Interviewer: A tryptophan sits in a short helix of our target, Shewanella tRNA1(Val) (adenine(37)-N6)-methyltransferase, and we have a 77-residue minibinder to work with.

The target: MPFTFKQFHVDDSHCGMPVSTDGVLLGAWAPLTQAKTILDIGAGSGLLSLMAAQRSEAVIQALEIDPLAAQDCQHNIDQSPWSDRITLIQADLLQWYPLAQTQAQTQFDHILCNPPYFDNGPQSQCSKRAQARHTDSLAFDQLLSAIKQLLAPTGKASLILPNASLGRFLPLLAEFKLKLSARVDITTAPNKAPQRHLLCLSHAVSSAESSEAIEAEHLSIRDASGAYSQAMVALTQAFYLKL

The starting binder: MSEEVEAEFRAFEANGLQRPENFRRDLAAFLEKYGPKLTPHEDILRAITQAFPFDPRGAFRKLRRLFQKHGVLPPAR

Computed backbone of the complex, before any changes:
């Protein structure tokens, strides 16, 4: 439940969601090298914001709609070495971003999002919209619309998605003039089908550019012996205490 | 003098909590008077300003810490 990394600690007592491998993969992988401003959409306990602060000198803005998750997030930020660079807003993204745009030309060099989803049924958007009052999930089109408007001209957005969501997600990129700039297909072990995908998005100049295929990289979390693979260790060793 | 800056910050805070529509104007006035040391921290100031409508008290706490860290306000305690 609580999770201690090399440089920070995550307490998730109130939100009840453990630190996930998906969050660690995304937070370690995202290309943050030159980012000066970072947005963490759906911050949860603050894991991605804390990882981004460790990897950069950026000013980080975290958004979380759930009051219990926001409570954990604020606590974890306050206990971290980077509390002066991370600002939490408990807000709905869809209410927040129009106000942020009105007040200033708010644009981010990088946007991080581990989108919320549930493992309890069909992946249909109609089904998730019918249950919106019971979940905190964003529809992909609303998420991409916000990303398009918040992303600086040279900015990138990094996401992690389950394999089942990819077919619904990728076709939407052209509608918002976004494109893949990088993709990693993640398997749990060698010779397994991909279960998760890391995606990096950027602005596209046209719908044709949005539709261009890119070559995916591949990562297996574990090797044939069941230990973390060399790639997984290289990616995450700055964070995990023990590999 | 540090008592004067502290009193003006408290007045800025009280006014901003009561009349939030003037926060950005009042912050700009405070920074013009006391804040030359904060010019290189524009990204942090922008983030605090964007947080203000959603958490005004939290935004003022972060402003106070920023100003204390950079010598605009006296250190905590």
């Amino acid at each position: 439940m609580p999770f201690t990394f090399k440089q920070f600690h995550v307490d998730d007592s109130h939100c009840g969601m453990p630190v996930s491998t998906d969050g660690v993969l995304l937070g370690a992988w995202a290309p943050l090298t030159q980012a000066k401003t970072i947005l963490d959409i759906g911050a949860g306990s603050g894991l991605l914001s804390l990882m981004a602060a460790q990897r950069s000198e950026a000013v980080i803005q975290a958004l979380e709609i759930d009051p219990l998750a926001a409570q954990d997030c604020q606590h974890n930020i306050d206990q971290s070495p980077w509390s002066d660079r991370i600002t939490l807003i408990q807000a709905d993204l869809l209410q927040w971003y129009p106000l942020a745009q009105t007040q200033a030309q708010t644009q981010f060099d990088h946007i991080l999002c581990n989108p919320p989803y549930f493992d309890n049924g069909p992946q249909s958007q109609c089904s998730k919209r019918a249950q919106a009052r019971h979940t905190d999930s964003l529809a992909f089109d609303q998420l991409l619309s916000a990303i398009k408007q918040l992303l600086a001209p040279t900015g990138k957005a990094s996401l992690i998605l389950p394999n089942a969501s990819l077919g619904r997600f990728l076709p939407l990129l052209a509608e918002f003039k976004l494109k893949l700039s990088a993709r990693v297909d993640i398997t749990t072990a060698p010779n397994k089908a991909p279960q998760r995908h890391l995606l990096c998005l950027s602005h596209a100049v046209s719908s044709a550019e949005s539709s261009e295929a890119i070559e995916a990289e591949h990562l297996s979390i574990r090797d044939a012996s069941g230990a973390y693979s060399q790639a997984m260790v290289a990616l995450t060793q700055a964070f995990y205490l023990k590999l | 003098m540090s008592e004067e800056v502290e009193a003006e910050f408290r007045a800025f805070e009280a006014n901003g909590l009561q009349r939030p529509e003037n926060f950005r104007r009042d912050l700009a006035a405070f920074l013009e008077k006391y804040g030359p040391k904060l010019t290189p921290h524009e990204d942090i100031l922008r983030a605090i300003t964007q947080a203000f409508p959603f958490d005004p008290r939290g935004a003022f706490r972060k402003l106070r810490r920023l100003f204390q860290k950079h010598g605009v306000l006296p250190p905590a305690r």

Designer: Every structure and outcome here is computed, and none is measured. Each trial mutates the parent, meaning the best design so far.

Interviewer: Does the P53→E variant lose affinity?

Designer: Yes, predicted affinity falls. This adds a charge to the binder's third helix, but neither parent nor variant docks convincingly, so contacts can't explain it.

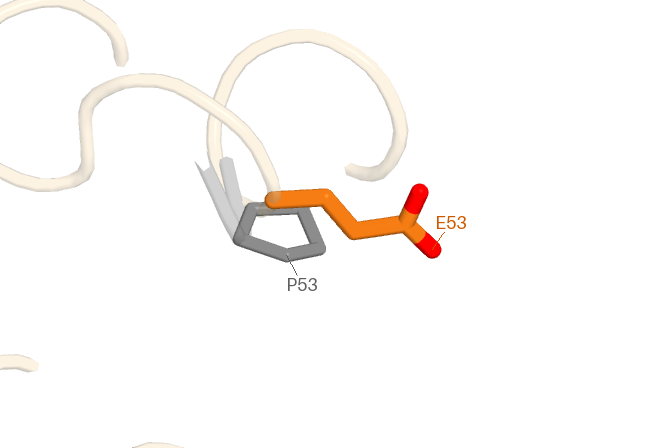
P53→E, with the old binder overlaid on the new pose and no target residue near enough to draw; close-ups show old side chains gray, new ones orange and target residues blue. Each close-up shows one of several predicted models, with close polar atoms joined by dashes; the discussion ignores those that don't recur across predictions.

Interviewer: Does A51→S, in the same helix, make the binder stick better?

Designer: No, predicted binding worsens. Serine adds a hydroxyl, but the placement stays too uncertain to interpret.

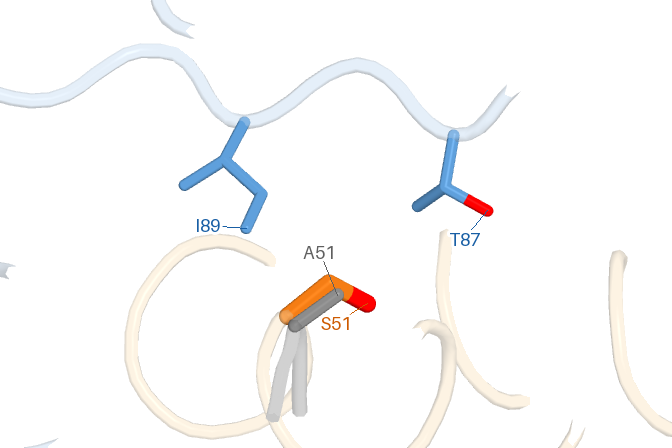
A51→S with target T87 and I89.

Interviewer: Does R65→Q weaken or strengthen binding?

Designer: Neither; the prediction is steady. The fourth helix loses a positive charge, and the binder remains unsettled.

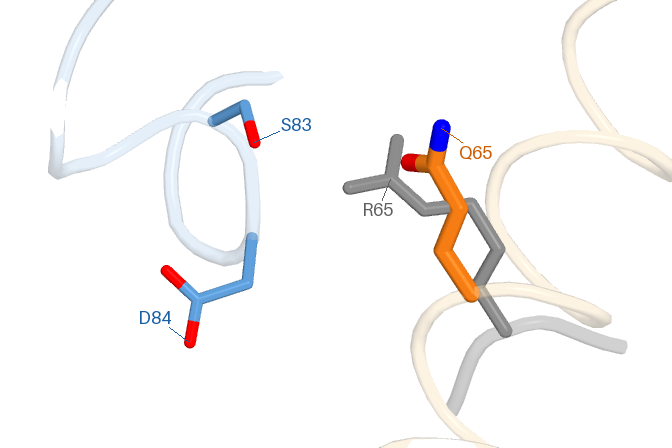
R65→Q with target S83 and D84.

Interviewer: Does F54→M cost affinity?

Designer: Yes, in the prediction. A flexible chain replaces a third-helix aromatic ring, with no dependable contacts to compare.

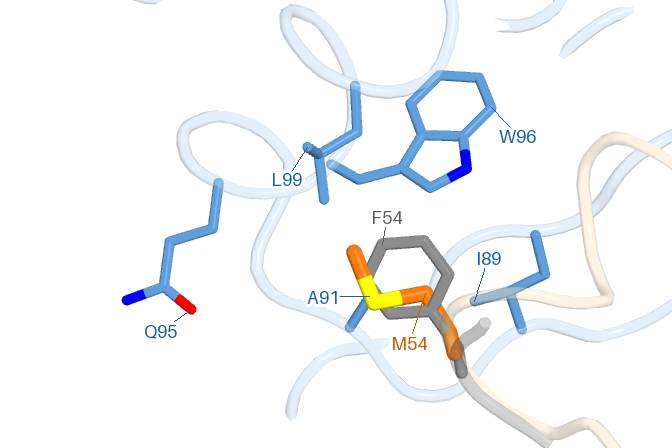
F54→M with target I89, A91, Q95, W96 and L99.

Interviewer: Does K62→Y help it stick?

Designer: No, modelled binding is worse. The fourth helix trades a charge for a ring, and the pose remains doubtful.

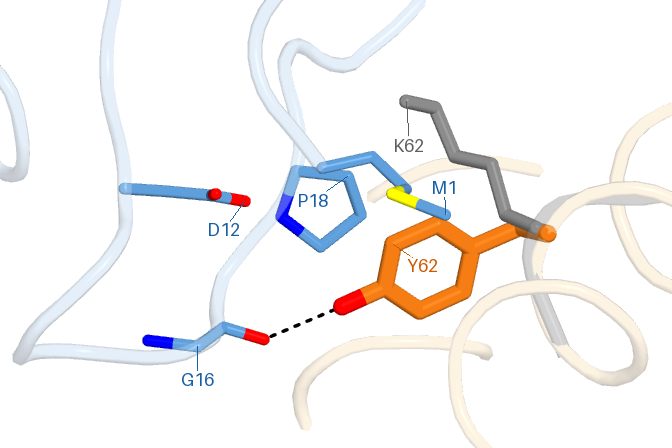
K62→Y, with the old binder overlaid on the new pose, and target M1, D12, G16 and P18.

Interviewer: Is binding weaker or stronger with R65→M?

Designer: Predicted binding holds steady. Like glutamine, greasy methionine yields no clear docking, so the starting design remains the parent.

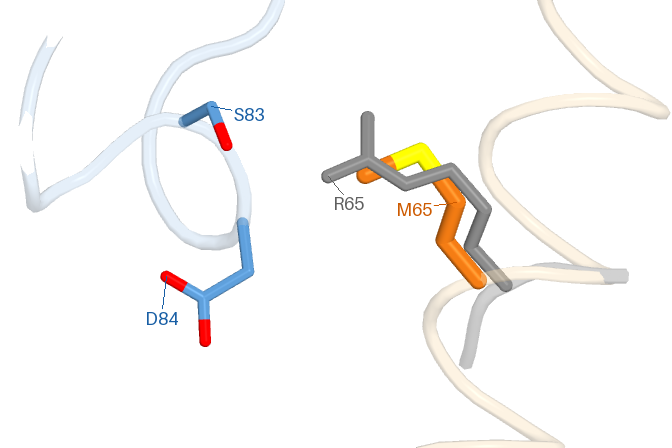
R65→M with target S83 and D84.

Interviewer: Does the Q50→N variant lose affinity?

Designer: No, it gains a great deal of predicted affinity and becomes the parent. The binder now has a well-defined pose. From the third helix, N50 hydrogen-bonds to the target's Q61 and T106 and rests against W96 and A100. Asparagine carries the same amide as glutamine on a chain one carbon shorter, which probably lets it reach both polar partners while the helix sits close.

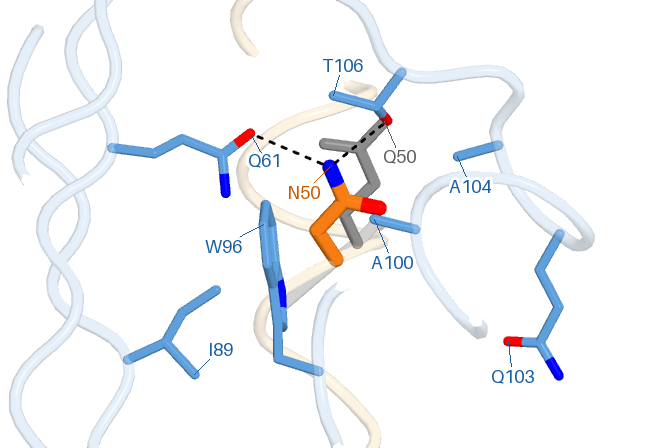
Q50→N with target Q61, W96, A100 and T106.

Interviewer: Building on that, does N50→M improve binding?

Designer: No, predicted binding is far worse. Methionine touches target A100 and A104, but gives up both hydrogen bonds and the W96 contact. The binder's R46 also loses its bond to the A104 backbone and its contact with T106, while binder A47 leaves Q61. The site seems to need both polarity and short reach, so N50 stays.

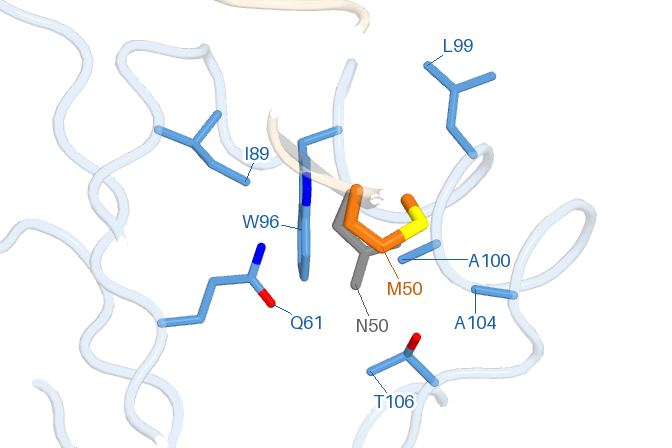
N50→M with target Q61, W96, A100, A104 and T106.

Interviewer: Does I44→L weaken or strengthen it?

Designer: Neither, by the prediction, so the parent keeps isoleucine. Both side chains lie against V59 on a target strand, suggesting that either hydrophobic shape serves.

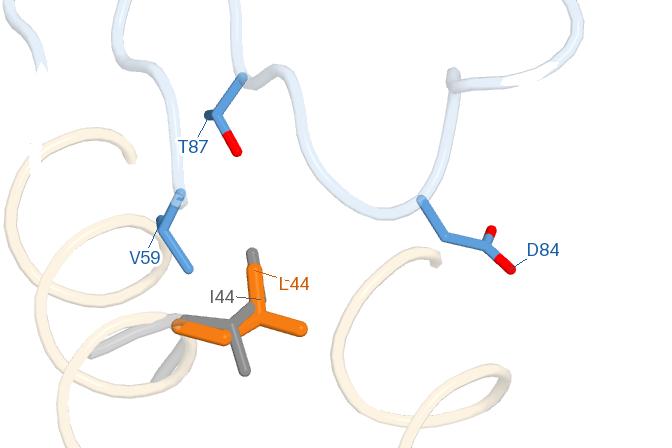
I44→L with target V59, D84 and T87.

Interviewer: Is affinity lost with D43→Q?

Designer: Yes, predicted affinity drops sharply. Glutamine meets the target's T37 and V59 just as aspartate does, and only the contact between binder R46 and target A104 disappears. That hardly explains such a fall. Aspartate's charge or shortness may matter, early in the third helix.

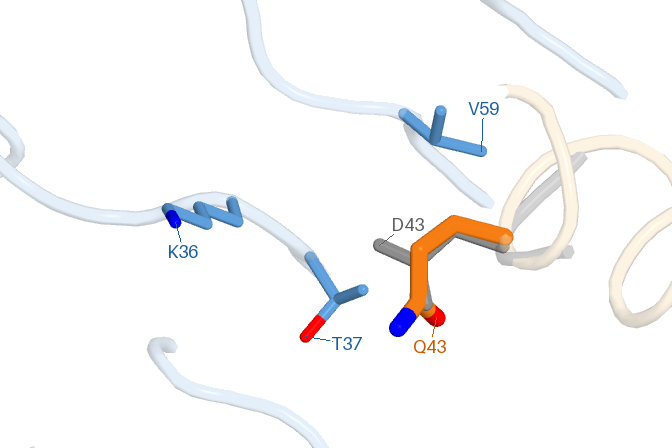
D43→Q with target K36, T37 and V59.

Interviewer: Does D43→L make it stick better?

Designer: No, modelled binding is far worse. Leucine might seem a natural partner for the target's V59, yet the binder no longer docks reliably. Hydrophobicity apparently can't replace what aspartate supplies.

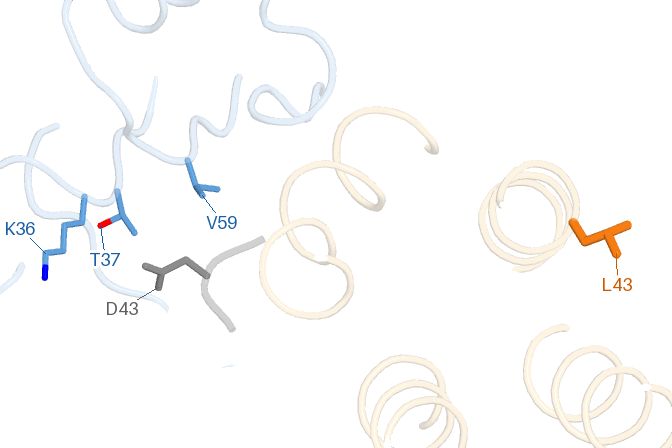
D43→L, overlaid on the parent's pose, with target K36, T37 and V59.

Interviewer: And D43→Y, weaker or stronger?

Designer: Weaker in the prediction, though less drastically. Tyrosine keeps target T37 and V59 and also reaches K36, while binder R46 loses hold of A104 and T106. All three replacements are larger and uncharged, so we can't separate size from charge. D43 stays.

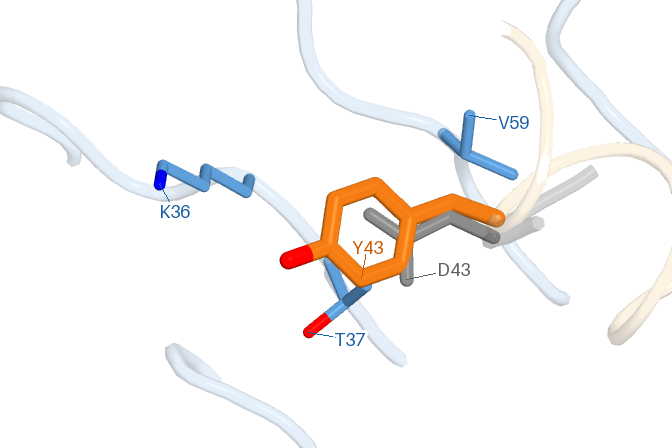
D43→Y with target K36, T37 and V59.

Interviewer: Does R46→P lose affinity?

Designer: Yes, a large predicted loss. Arginine hydrogen-bonds to the target's A104 backbone and leans on A104 and T106; with proline, the whole pose becomes uncertain. Proline lacks the backbone hydrogen that a helix relies on, so it may distort the one carrying N50.

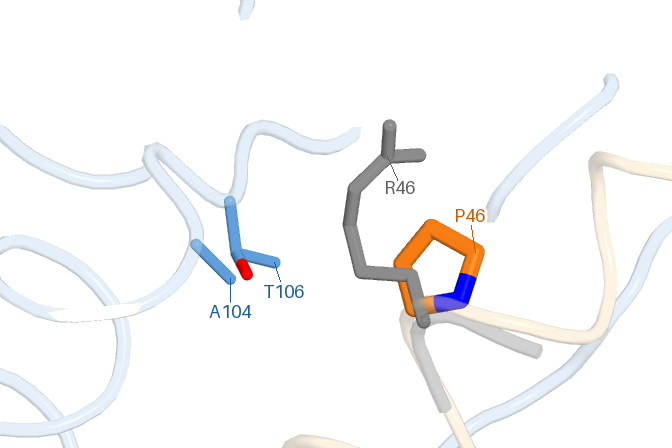
R46→P with target A104 and T106.

Interviewer: Does F54→W improve the grip?

Designer: No, predicted binding stays roughly where it was. Phenylalanine nestles among the target's I89, A91, W96 and L99. Tryptophan keeps the first three and trades L99 for Q95, while binder P53 picks up L99. This largely hydrophobic patch appears to accept either ring, and the parent keeps F54.

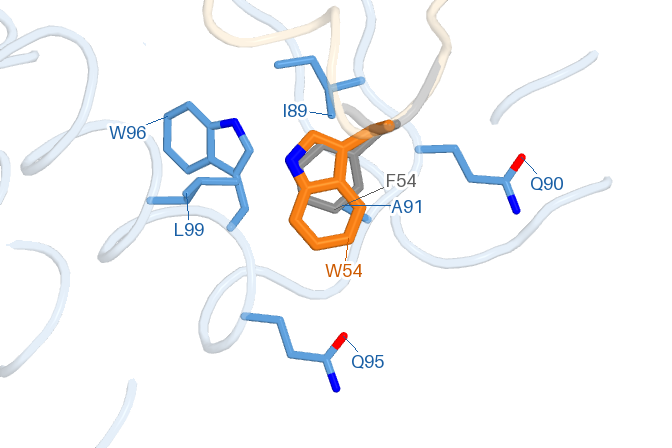
F54→W with target I89, A91, Q95, W96 and L99.

Interviewer: Does I44→G weaken or strengthen binding?

Designer: It greatly weakens predicted binding, leaving no trustworthy pose. Glycine has no side chain to cover target V59, and it tends to loosen helices. Leucine's tolerance fits either explanation.

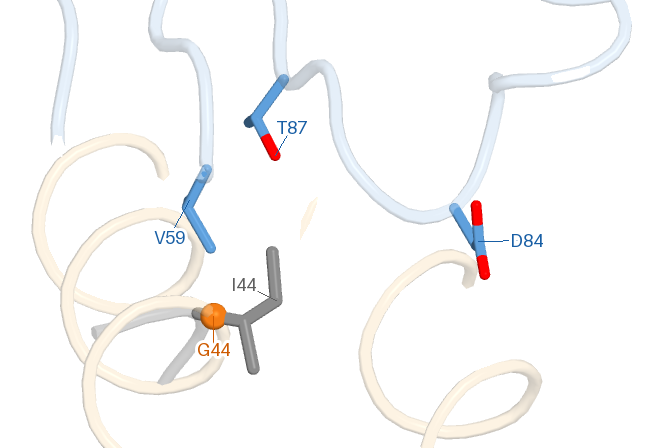
I44→G with target V59, D84 and T87.

Interviewer: Does the R46→V variant lose affinity?

Designer: No, it gains predicted affinity and becomes the parent. Valine keeps the contact with target T106 and gives up A104 entirely, hydrogen bond included. That bond is therefore dispensable, which suggests proline's trouble lies in the backbone. The contacts don't explain the gain, though a compact side chain may cost less to hold still than a long, flexible one.

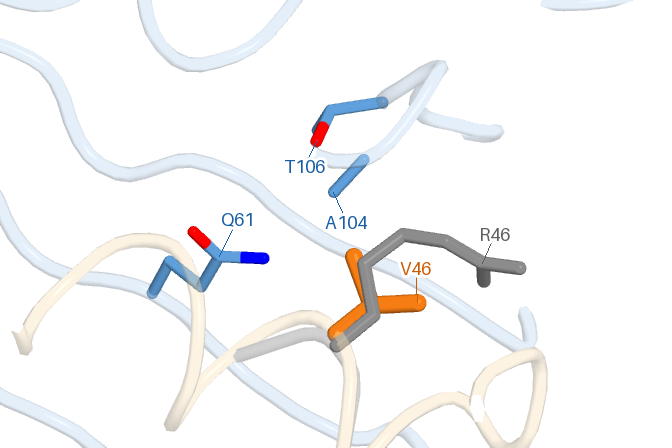
R46→V with target Q61, A104 and T106.

Interviewer: Which design comes out best overall?

Designer: The one carrying Q50→N + R46→V, with a confidently modelled interface and far better predicted binding than the start.

Its sequence: MSEEVEAEFRAFEANGLQRPENFRRDLAAFLEKYGPKLTPHEDILVAITNAFPFDPRGAFRKLRRLFQKHGVLPPAR

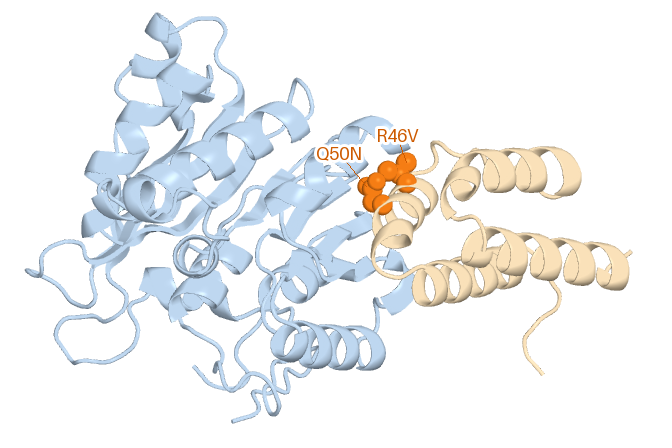
The final complex, with the target pale blue, the binder pale orange and side chains that differ from the start as orange spheres.

Interviewer: So what does this target want from a binder?

Designer: The predictions favor an intact helix laid across the target's strands and the helix bearing W96. At binder position 50, they favor asparagine's short amide, bonding to target Q61 and T106. Around it, they favor aspartate at 43 against T37 and V59, isoleucine or leucine at 44 against V59, and compact valine at 46 against T106. Either phenylalanine or tryptophan at 54 can cover I89, A91 and W96. The binder's small A47 and A51 fit against Q61 and I89.

Outside that helix, binder R24 hydrogen-bonds to the target's Q103 backbone, binder K62 bonds to the backbone of S83 and I86, and binder R65 forms a salt bridge with D84. Their importance is uncertain, since R24 is never mutated and the other two change only before there is a dependable pose.

The predictions argue against longer side chains at 50, larger uncharged ones at 43, glycine at 44 and proline at 46.